Shaping a minibinder for a STAS/SEC14 domain protein

The target is a STAS/SEC14 domain-containing protein from Nitrospirota, possibly a single domain of it. The binder is a 63-residue minibinder with three helices.

Target sequence: MSNAYLINKNEKVVFEVWVGKITKEEFFAHDRKLLNDPELPPGSSVLVDITGASFDEIGEAGFEELVRLYREHRDRTAGVKVAIVASKNFQRAKMYESETAPALLNVIVFNEMNHACTWLGVNKKEAQEWIDSKRAELISSSAV

Starting binder: MEEEIEEFIDVVERMMKTAPAEEVIEFLEKVIEEIAKENSDEESVKYYRRVLYKLIAEIEKKQ

Computed backbone of the complex, before any changes:
């Protein structure tokens, strides 16, 4: 399946939405693309909705690679808040939260979008509207 | 519900591991404000607010 992101420069936040089964390769490709995106202001927080997605296991070696990637981009990752909104994926996301701590990211997994938005100081209506619209688009584009 | 409160308490506990106490207290105060805007008279809302105030007090004692 797929994902999308929007860089909101005014709020210095990235909105992300993920749908369907996500391979490890897709996950890494996204992270590399975002961290190298010239539109991304340093210090931007990230709001991620994974309630409609499942992720392949990353594994110990995969997490070591992620930590290395994040450290290479520490101008964009150090001290940054990453709020992940999960439902059935909650335990898997908590694993990511704990395994990426050495990269000095402030990752917190939430069970509700509104609390994530409150923590980030993000307009919850704007975030929810974009995420809902893009999720529907991603699901629709995968139906042939 | 009470399960949602337990999940939220878990969030706060994990947040304490990565953020300064002052930031966590500020977050909790914002959540309390949001709850009060929705419906301040319901018993479930009053209970939730009390839990949040207790969390703030616990965090302040550890500083």
């Amino acid at each position: 399946m797929s994902n999308a992101y929007l860089i909101n420069k005014n709020e210095k936040v990235v909105f992300e939405v993920w749908v369907g089964k996500i391979t490890k390769e897709e996950f890494f490709a996204h992270d590399r693309k975002l961290l190298n995106d010239p539109e991304l202001p340093p210090g931007s927080s990230v709001l991620v909705d994974i309630t409609g997605a499942s992720f392949d296991e990353i594994g110990e070696a995969g997490f070591e690679e992620l930590v290395r990637l994040y450290r290479e981009h520490r101008d964009r990752t150090a001290g940054v808040k990453v709020a992940i909104v999960a439902s059935k994926n909650f335990q898997r996301a908590k694993m990511y939260e704990s395994e990426t701590a050495p990269a000095l990211l402030n990752v917190i997994v939430f069970n509700e979008m509104n609390h994530a938005c409150t923590w980030l100081g993000v307009n919850k209506k704007e975030a929810q509207e974009w995420i809902d619209s893009k999720r529907a688009e991603l699901i629709s584009s995968s139906a042939v | 519900m009470e399960e949602e409160i337990e999940e939220f308490i878990d969030v706060v506990e994990r947040m304490m591991k990565t953020a300064p106490a002052e930031e966590v207290i500020e977050f909790l105060e914002k959540v309390i404000e949001e709850i009060a805007k929705e419906n301040s008279d319901e018993e479930s809302v009053k209970y939730y607010r009390r839990v949040l105030y207790k969390l703030i007090a616990e965090i302040e004692k550890k500083q």

The target's site spans strand residues K81 and N106 to F110, loop residues N111 and E112, and helical residues F90, K94, E97, N114, H115, T118, W119 and K124. Below, residues numbered up to 63 are the binder's, and higher numbers are the target's.

All structures and binding outcomes here come from modelled complexes, not measurements. Each variant is built on and compared with the working design, the best so far.

Problem. Can E4->K, E23->D and F27->R together be regarded as beneficial for engaging the target?

Solution. No, they are predicted to be highly detrimental, and the variant finds no reliable placement. F27, on helix 2, lies against the target's F110, H115, T118 and W119, a largely aromatic patch that probably suits arginine poorly. Aspartate may be too short to keep E23's salt bridge to K81. Lysine could ease the repulsion between E4, on helix 1, and E112, but the individual effects cannot be separated.

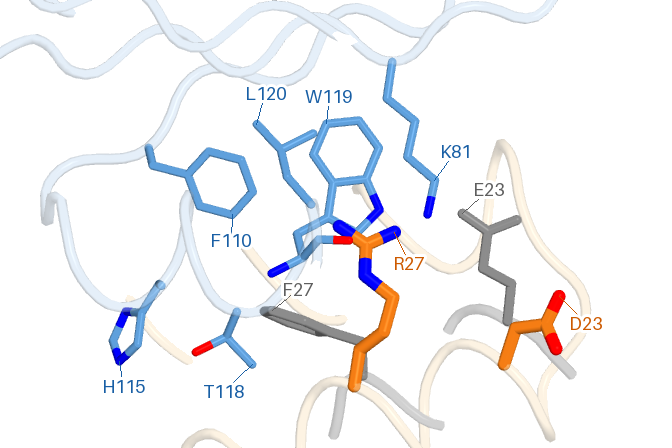
F27->R and E23->D overlaid on the working design's pose near K81, F110, H115 and W119, with old side chains gray, new ones orange and target residues blue. Dashes in these pictures mark polar contacts in a single prediction; only those that persist from model to model count as bonds in the text.

Problem. With E7->Q, E23->L and F27->L, would the binder hold the target more firmly?

Solution. No, far less firmly in the prediction, and its pose is uncertain. Glutamine could in principle keep E7's hydrogen bond to the target's N111. Leucine, however, cannot form a salt bridge at 23 and offers less surface than phenylalanine at 27. Either could contribute.

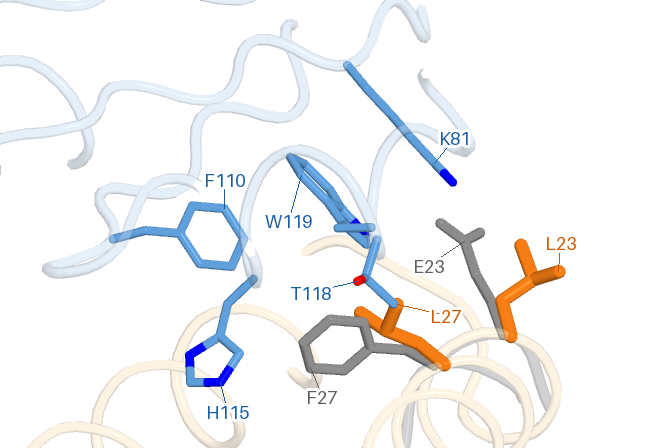
F27->L and E23->L overlaid on the working design's pose near K81, F110 and W119.

Problem. Does the E23->I variant bind less or more avidly than the working design?

Solution. Much less avidly, according to the model, which cannot place it with confidence. This lone edit shows that position 23 matters. Isoleucine has no charge to offer the target's K81, so losing that salt bridge is a likely cause.

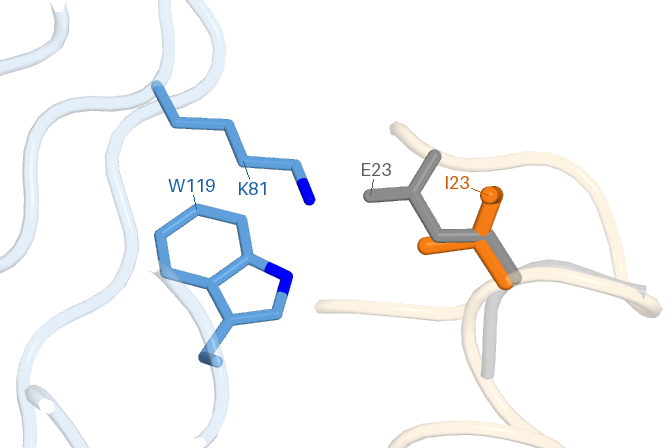
E23->I overlaid on the working design's pose beside K81 and W119.

Problem. Does the variant with E4->D and E23->I hold on more tightly?

Solution. Seemingly not; its predicted grip loosens greatly, with no dependable pose. Aspartate keeps a negative charge at the position near the target's E112. Since E23->I alone causes a large loss, little can be learned about position 4.

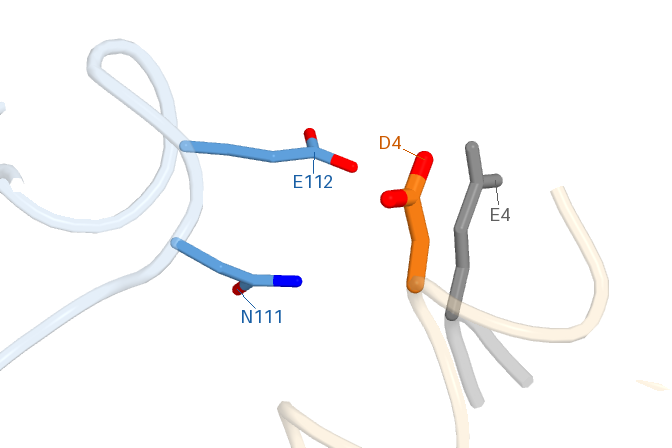
E4->D overlaid on the working design's pose beside N111 and E112.

Problem. Are F8->A, R14->K and Y48->R beneficial for engagement?

Solution. No, they are predicted to be detrimental, and the placement becomes doubtful. R14, on helix 1, lies along the target's K94 and E97, forms a salt bridge with E97 and hydrogen-bonds to the V109 backbone. Lysine keeps the charge but may not reach both polar partners as the branched guanidinium does. Alanine also removes the F8 ring that rests on H115, which Y48 of helix 3 only grazes.

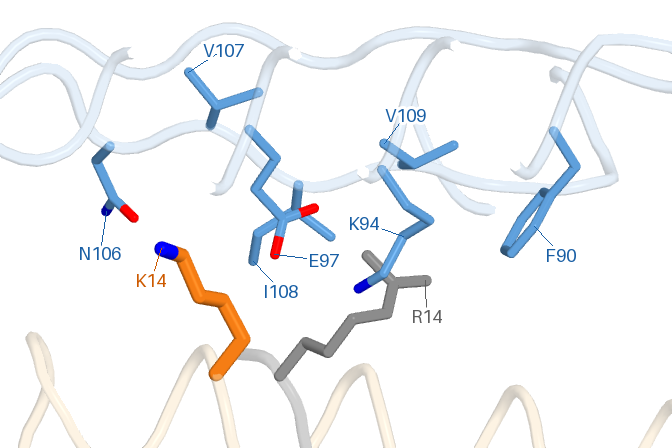
R14->K near K94, E97 and V109.

Problem. Would F8->E with V11->Y give a firmer hold?

Solution. No, the computed hold is less firm, and no trustworthy pose emerges. Both sit on helix 1, F8 against the target's H115 and V11 against F110. Glutamate gives up an aromatic contact, while tyrosine may crowd a space that fits valine.

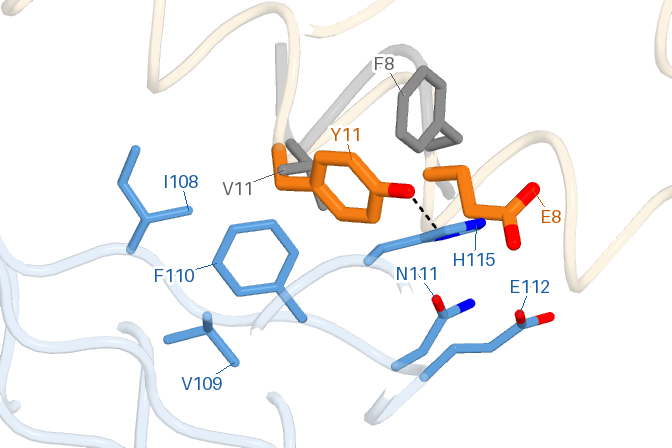
V11->Y and F8->E near F110 and H115.

Problem. Is binding less or more avid with E4->Q and E34->A?

Solution. Less avid, the model predicts, leaving the pose unsettled. E34, on helix 2, rests on and hydrogen-bonds to the target's T118 and forms a salt bridge with K124. Alanine can make neither polar link, which plausibly outweighs any benefit from neutralizing E4 near E112.

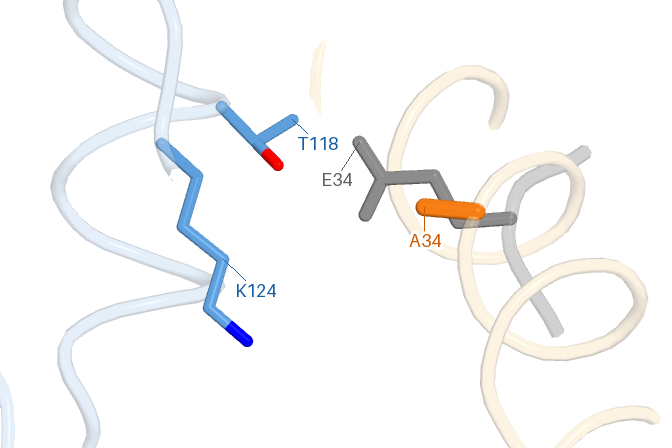
E34->A beside T118 and K124.

Problem. Do I9->T, E34->D and E60->R tighten the grip?

Solution. Seemingly not; the predicted grip stays similar, and the edits are not kept. D34 loses the contacts with the target's T118 but retains the K124 salt bridge, while positions 9 and 60 make no lasting target contact. Together with the alanine variant, this suggests that charge matters more than length at 34.

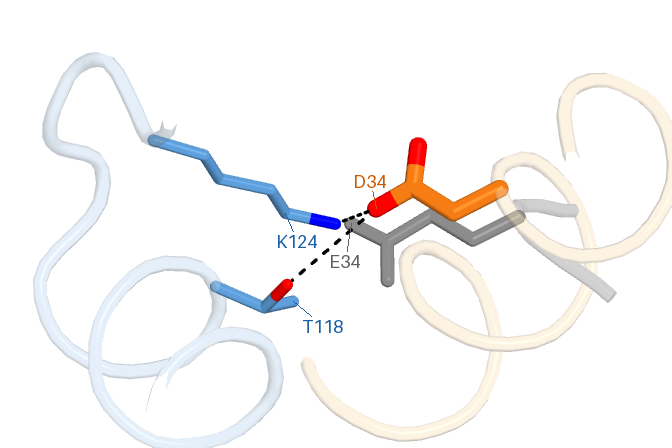
E34->D beside T118 and K124.

Problem. Can T18->K and A57->E be regarded as beneficial?

Solution. Yes, they are predicted to be beneficial, and both enter the working design. T18, at the end of helix 1, only brushes the target's N106 and I108. The longer lysine lies against E97 and I108 and hydrogen-bonds to the V107 backbone. E23 also gains a hydrogen bond to W119. Position 57 stays off the interface, so lysine's reach is the likelier explanation, though it is not tested alone.

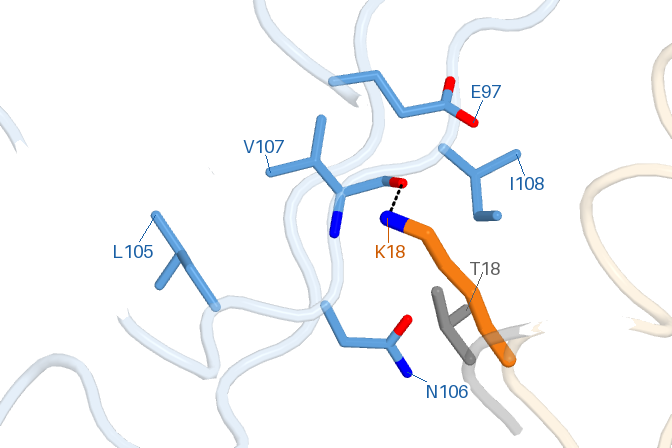
T18->K near E97, V107 and I108.

Problem. With M15->V, K30->H and E38->Y, would the binder hold on more firmly?

Solution. No, its modelled hold is far less firm, and its position is unreliable. M15, on helix 1, reaches the target's I108, F110 and W119. Valine is shorter and less favorable in a helix, so it may leave this hydrophobic patch poorly covered. Histidine also replaces the flexible K30 against T118, while E38 has no persistent contact to lose at this stage.

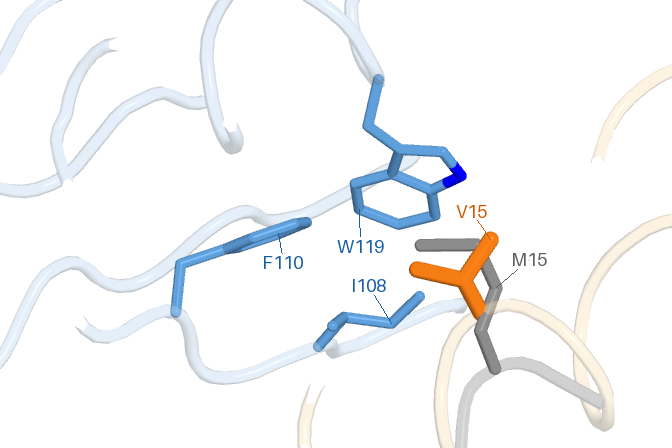
M15->V near I108, F110 and W119.

Problem. Does the variant with E23->R, F27->L and V31->Y bind less or more avidly?

Solution. Less avidly, by prediction. R23 gives up the K81 salt bridge and W119 hydrogen bond, merely skimming the target. L27 retains H115 and T118 but loses F110 and W119, and Y31 meets H115 as valine does. E34 loses both T118 and K124, while E7 and V11 pick up F90. The pattern suggests a loosening of helix 2 that the gains on helix 1 do not offset.

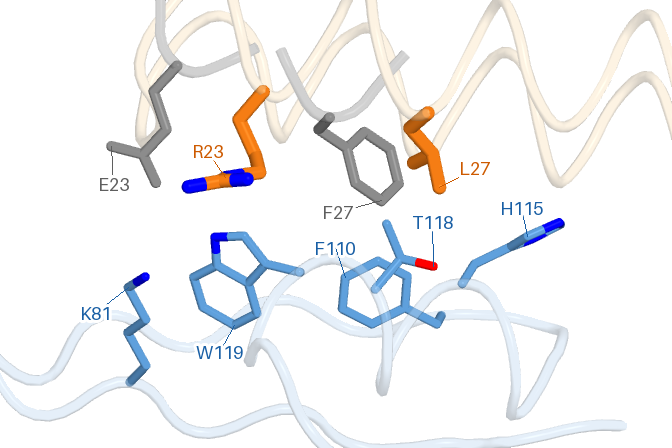
F27->L and E23->R near K81, F110 and W119.

Problem. Does the A19->L variant hold on more tightly?

Solution. Seemingly yes; the predicted grip tightens, and the edit is carried forward. A19, in the loop between helices 1 and 2, has no sustained target contact. Leucine reaches the target's N106 and W119. The added nonpolar contact apparently outweighs M15's loss of contact with F110.

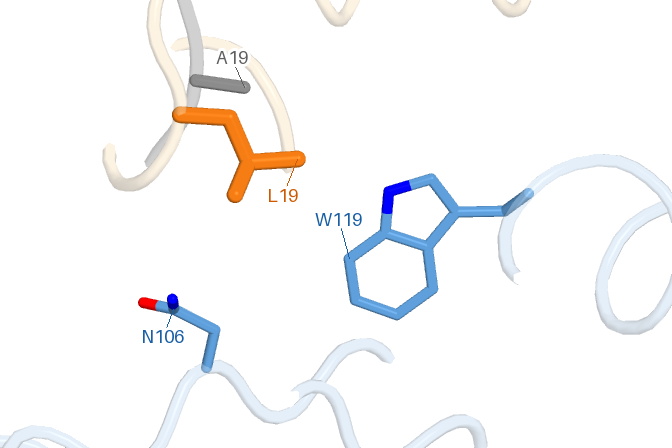
A19->L beside N106 and W119.

Problem. Are V11->T, K37->E and Y48->W beneficial for engagement?

Solution. Yes, the model finds them beneficial, and all are kept. Threonine, close to valine in shape, still sits against the target's F110 and adds a hydroxyl. Neither E37 nor W48 touches the target consistently here, but E38 gains a salt bridge with K124. Reversing the neighboring charge at 37 may encourage this, although no single edit can be credited.

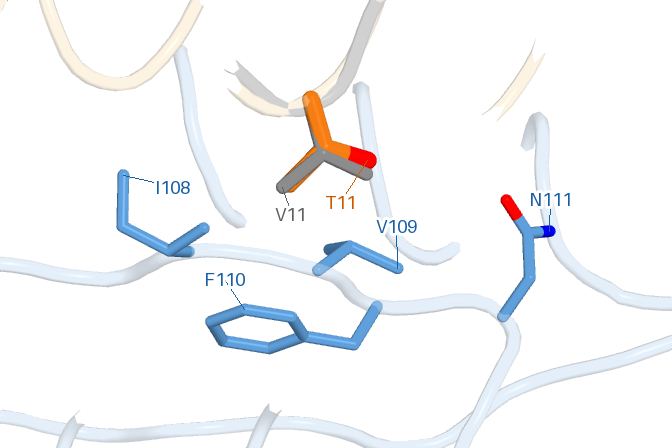
V11->T near V109 and F110.

Problem. Would E7->Y, I35->V and I56->V give a firmer hold?

Solution. Yes, the computed hold is firmer, and this variant becomes the working design. Y7 keeps glutamate's contact with the target's N111 and extends to F90, a natural partner for an aromatic ring. T11 gains a hydrogen bond to the V109 backbone, and K18 gains contact with N106. Positions 35 and 56 stay clear of the target, making tyrosine the likeliest contributor.

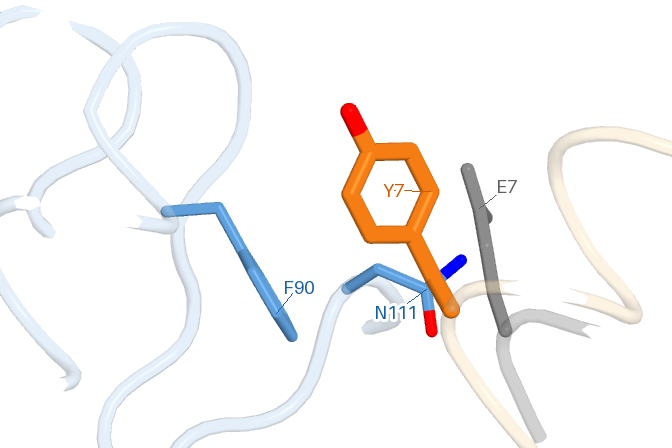
E7->Y beside F90 and N111.

Problem. Is binding less or more avid with A36->I?

Solution. Less avid, in the prediction. Neither side chain at this helix 2 position engages the target, so direct contacts do not explain the result. Elsewhere, contacts that the working design now makes disappear: E38's hydrogen bond and packing with N114, and W48's packing with H115. The bulkier isoleucine may shift the binder's helices.

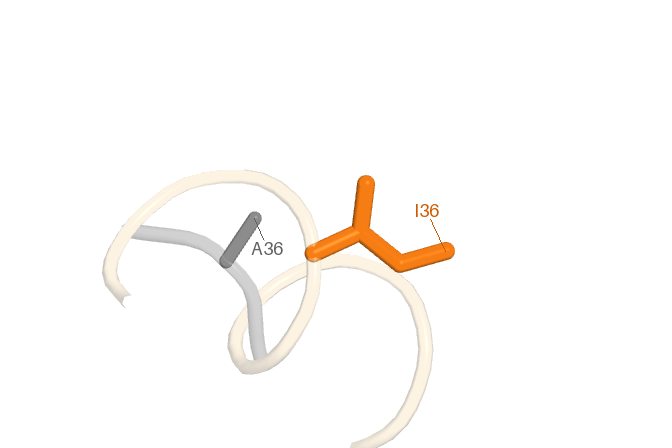
A36->I, with no target residue close enough to be drawn.

Problem. Do Y7->H, V51->T and E60->R tighten the grip?

Solution. Seemingly not; the predicted grip loosens. H7 still touches the target's N111 but loses F90, and K18 loses N106. Positions 51 and 60, on helix 3, make no regular target contact. The smaller, more polar ring probably serves F90 less well than tyrosine, though V51->T could also disturb the fold.

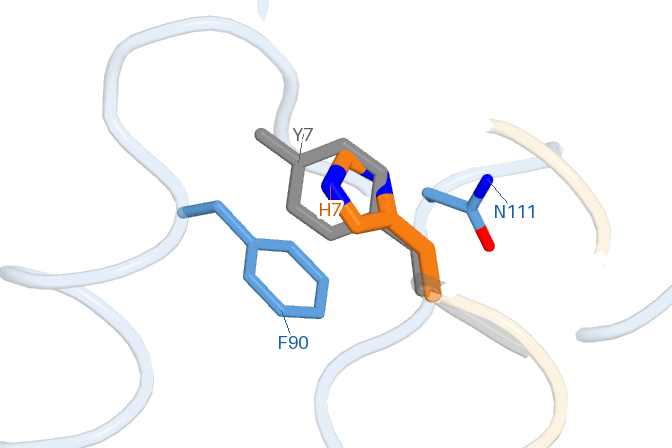
Y7->H beside F90 and N111.

The best design overall carries E7->Y, V11->T, T18->K, A19->L, I35->V, K37->E, Y48->W, I56->V and A57->E. It is predicted to bind far better than the start, with a confidently modelled interface.

Final binder: MEEEIEYFIDTVERMMKKLPAEEVIEFLEKVIEEVAEENSDEESVKYWRRVLYKLVEEIEKKQ

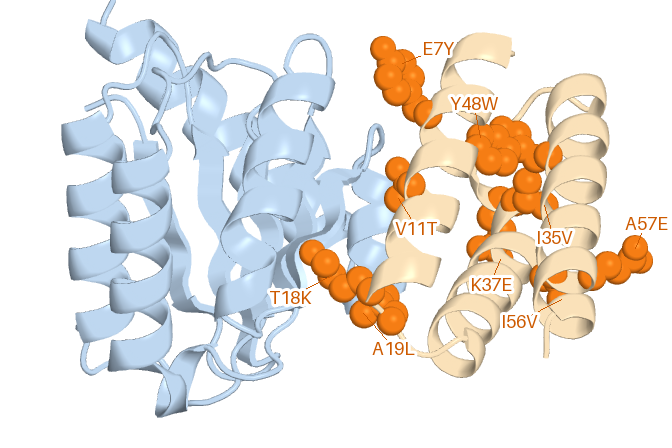
The final complex, with the target pale blue, the binder pale orange and side chains that differ from the start as orange spheres.

The predictions favor a binder that covers the target's nonpolar center and pairs with the charges around it. At the center, they favor M15 against I108 and W119, L19 against N106 and W119, and F27 against F110, H115, T118 and W119. F8, V31 and W48 cover H115, a compact residue at 11 meets F110, and tyrosine at 7 reaches F90. Long basic side chains at 14 and 18 suit E97 and the exposed strand backbone, while D10 pairs with K94. Helix 2 is best served by glutamate at 23 for K81 and acidic residues at 34 and 38 for K124.

The clearest changes to avoid, in these predictions, are isoleucine at 23 and the added bulk of isoleucine at 36. Other replacements at 23, smaller residues at 7, 8, 15 or 27, arginine at 27, tyrosine at 11, lysine at 14 and alanine at 34 also look unfavorable, though each is seen only alongside other edits.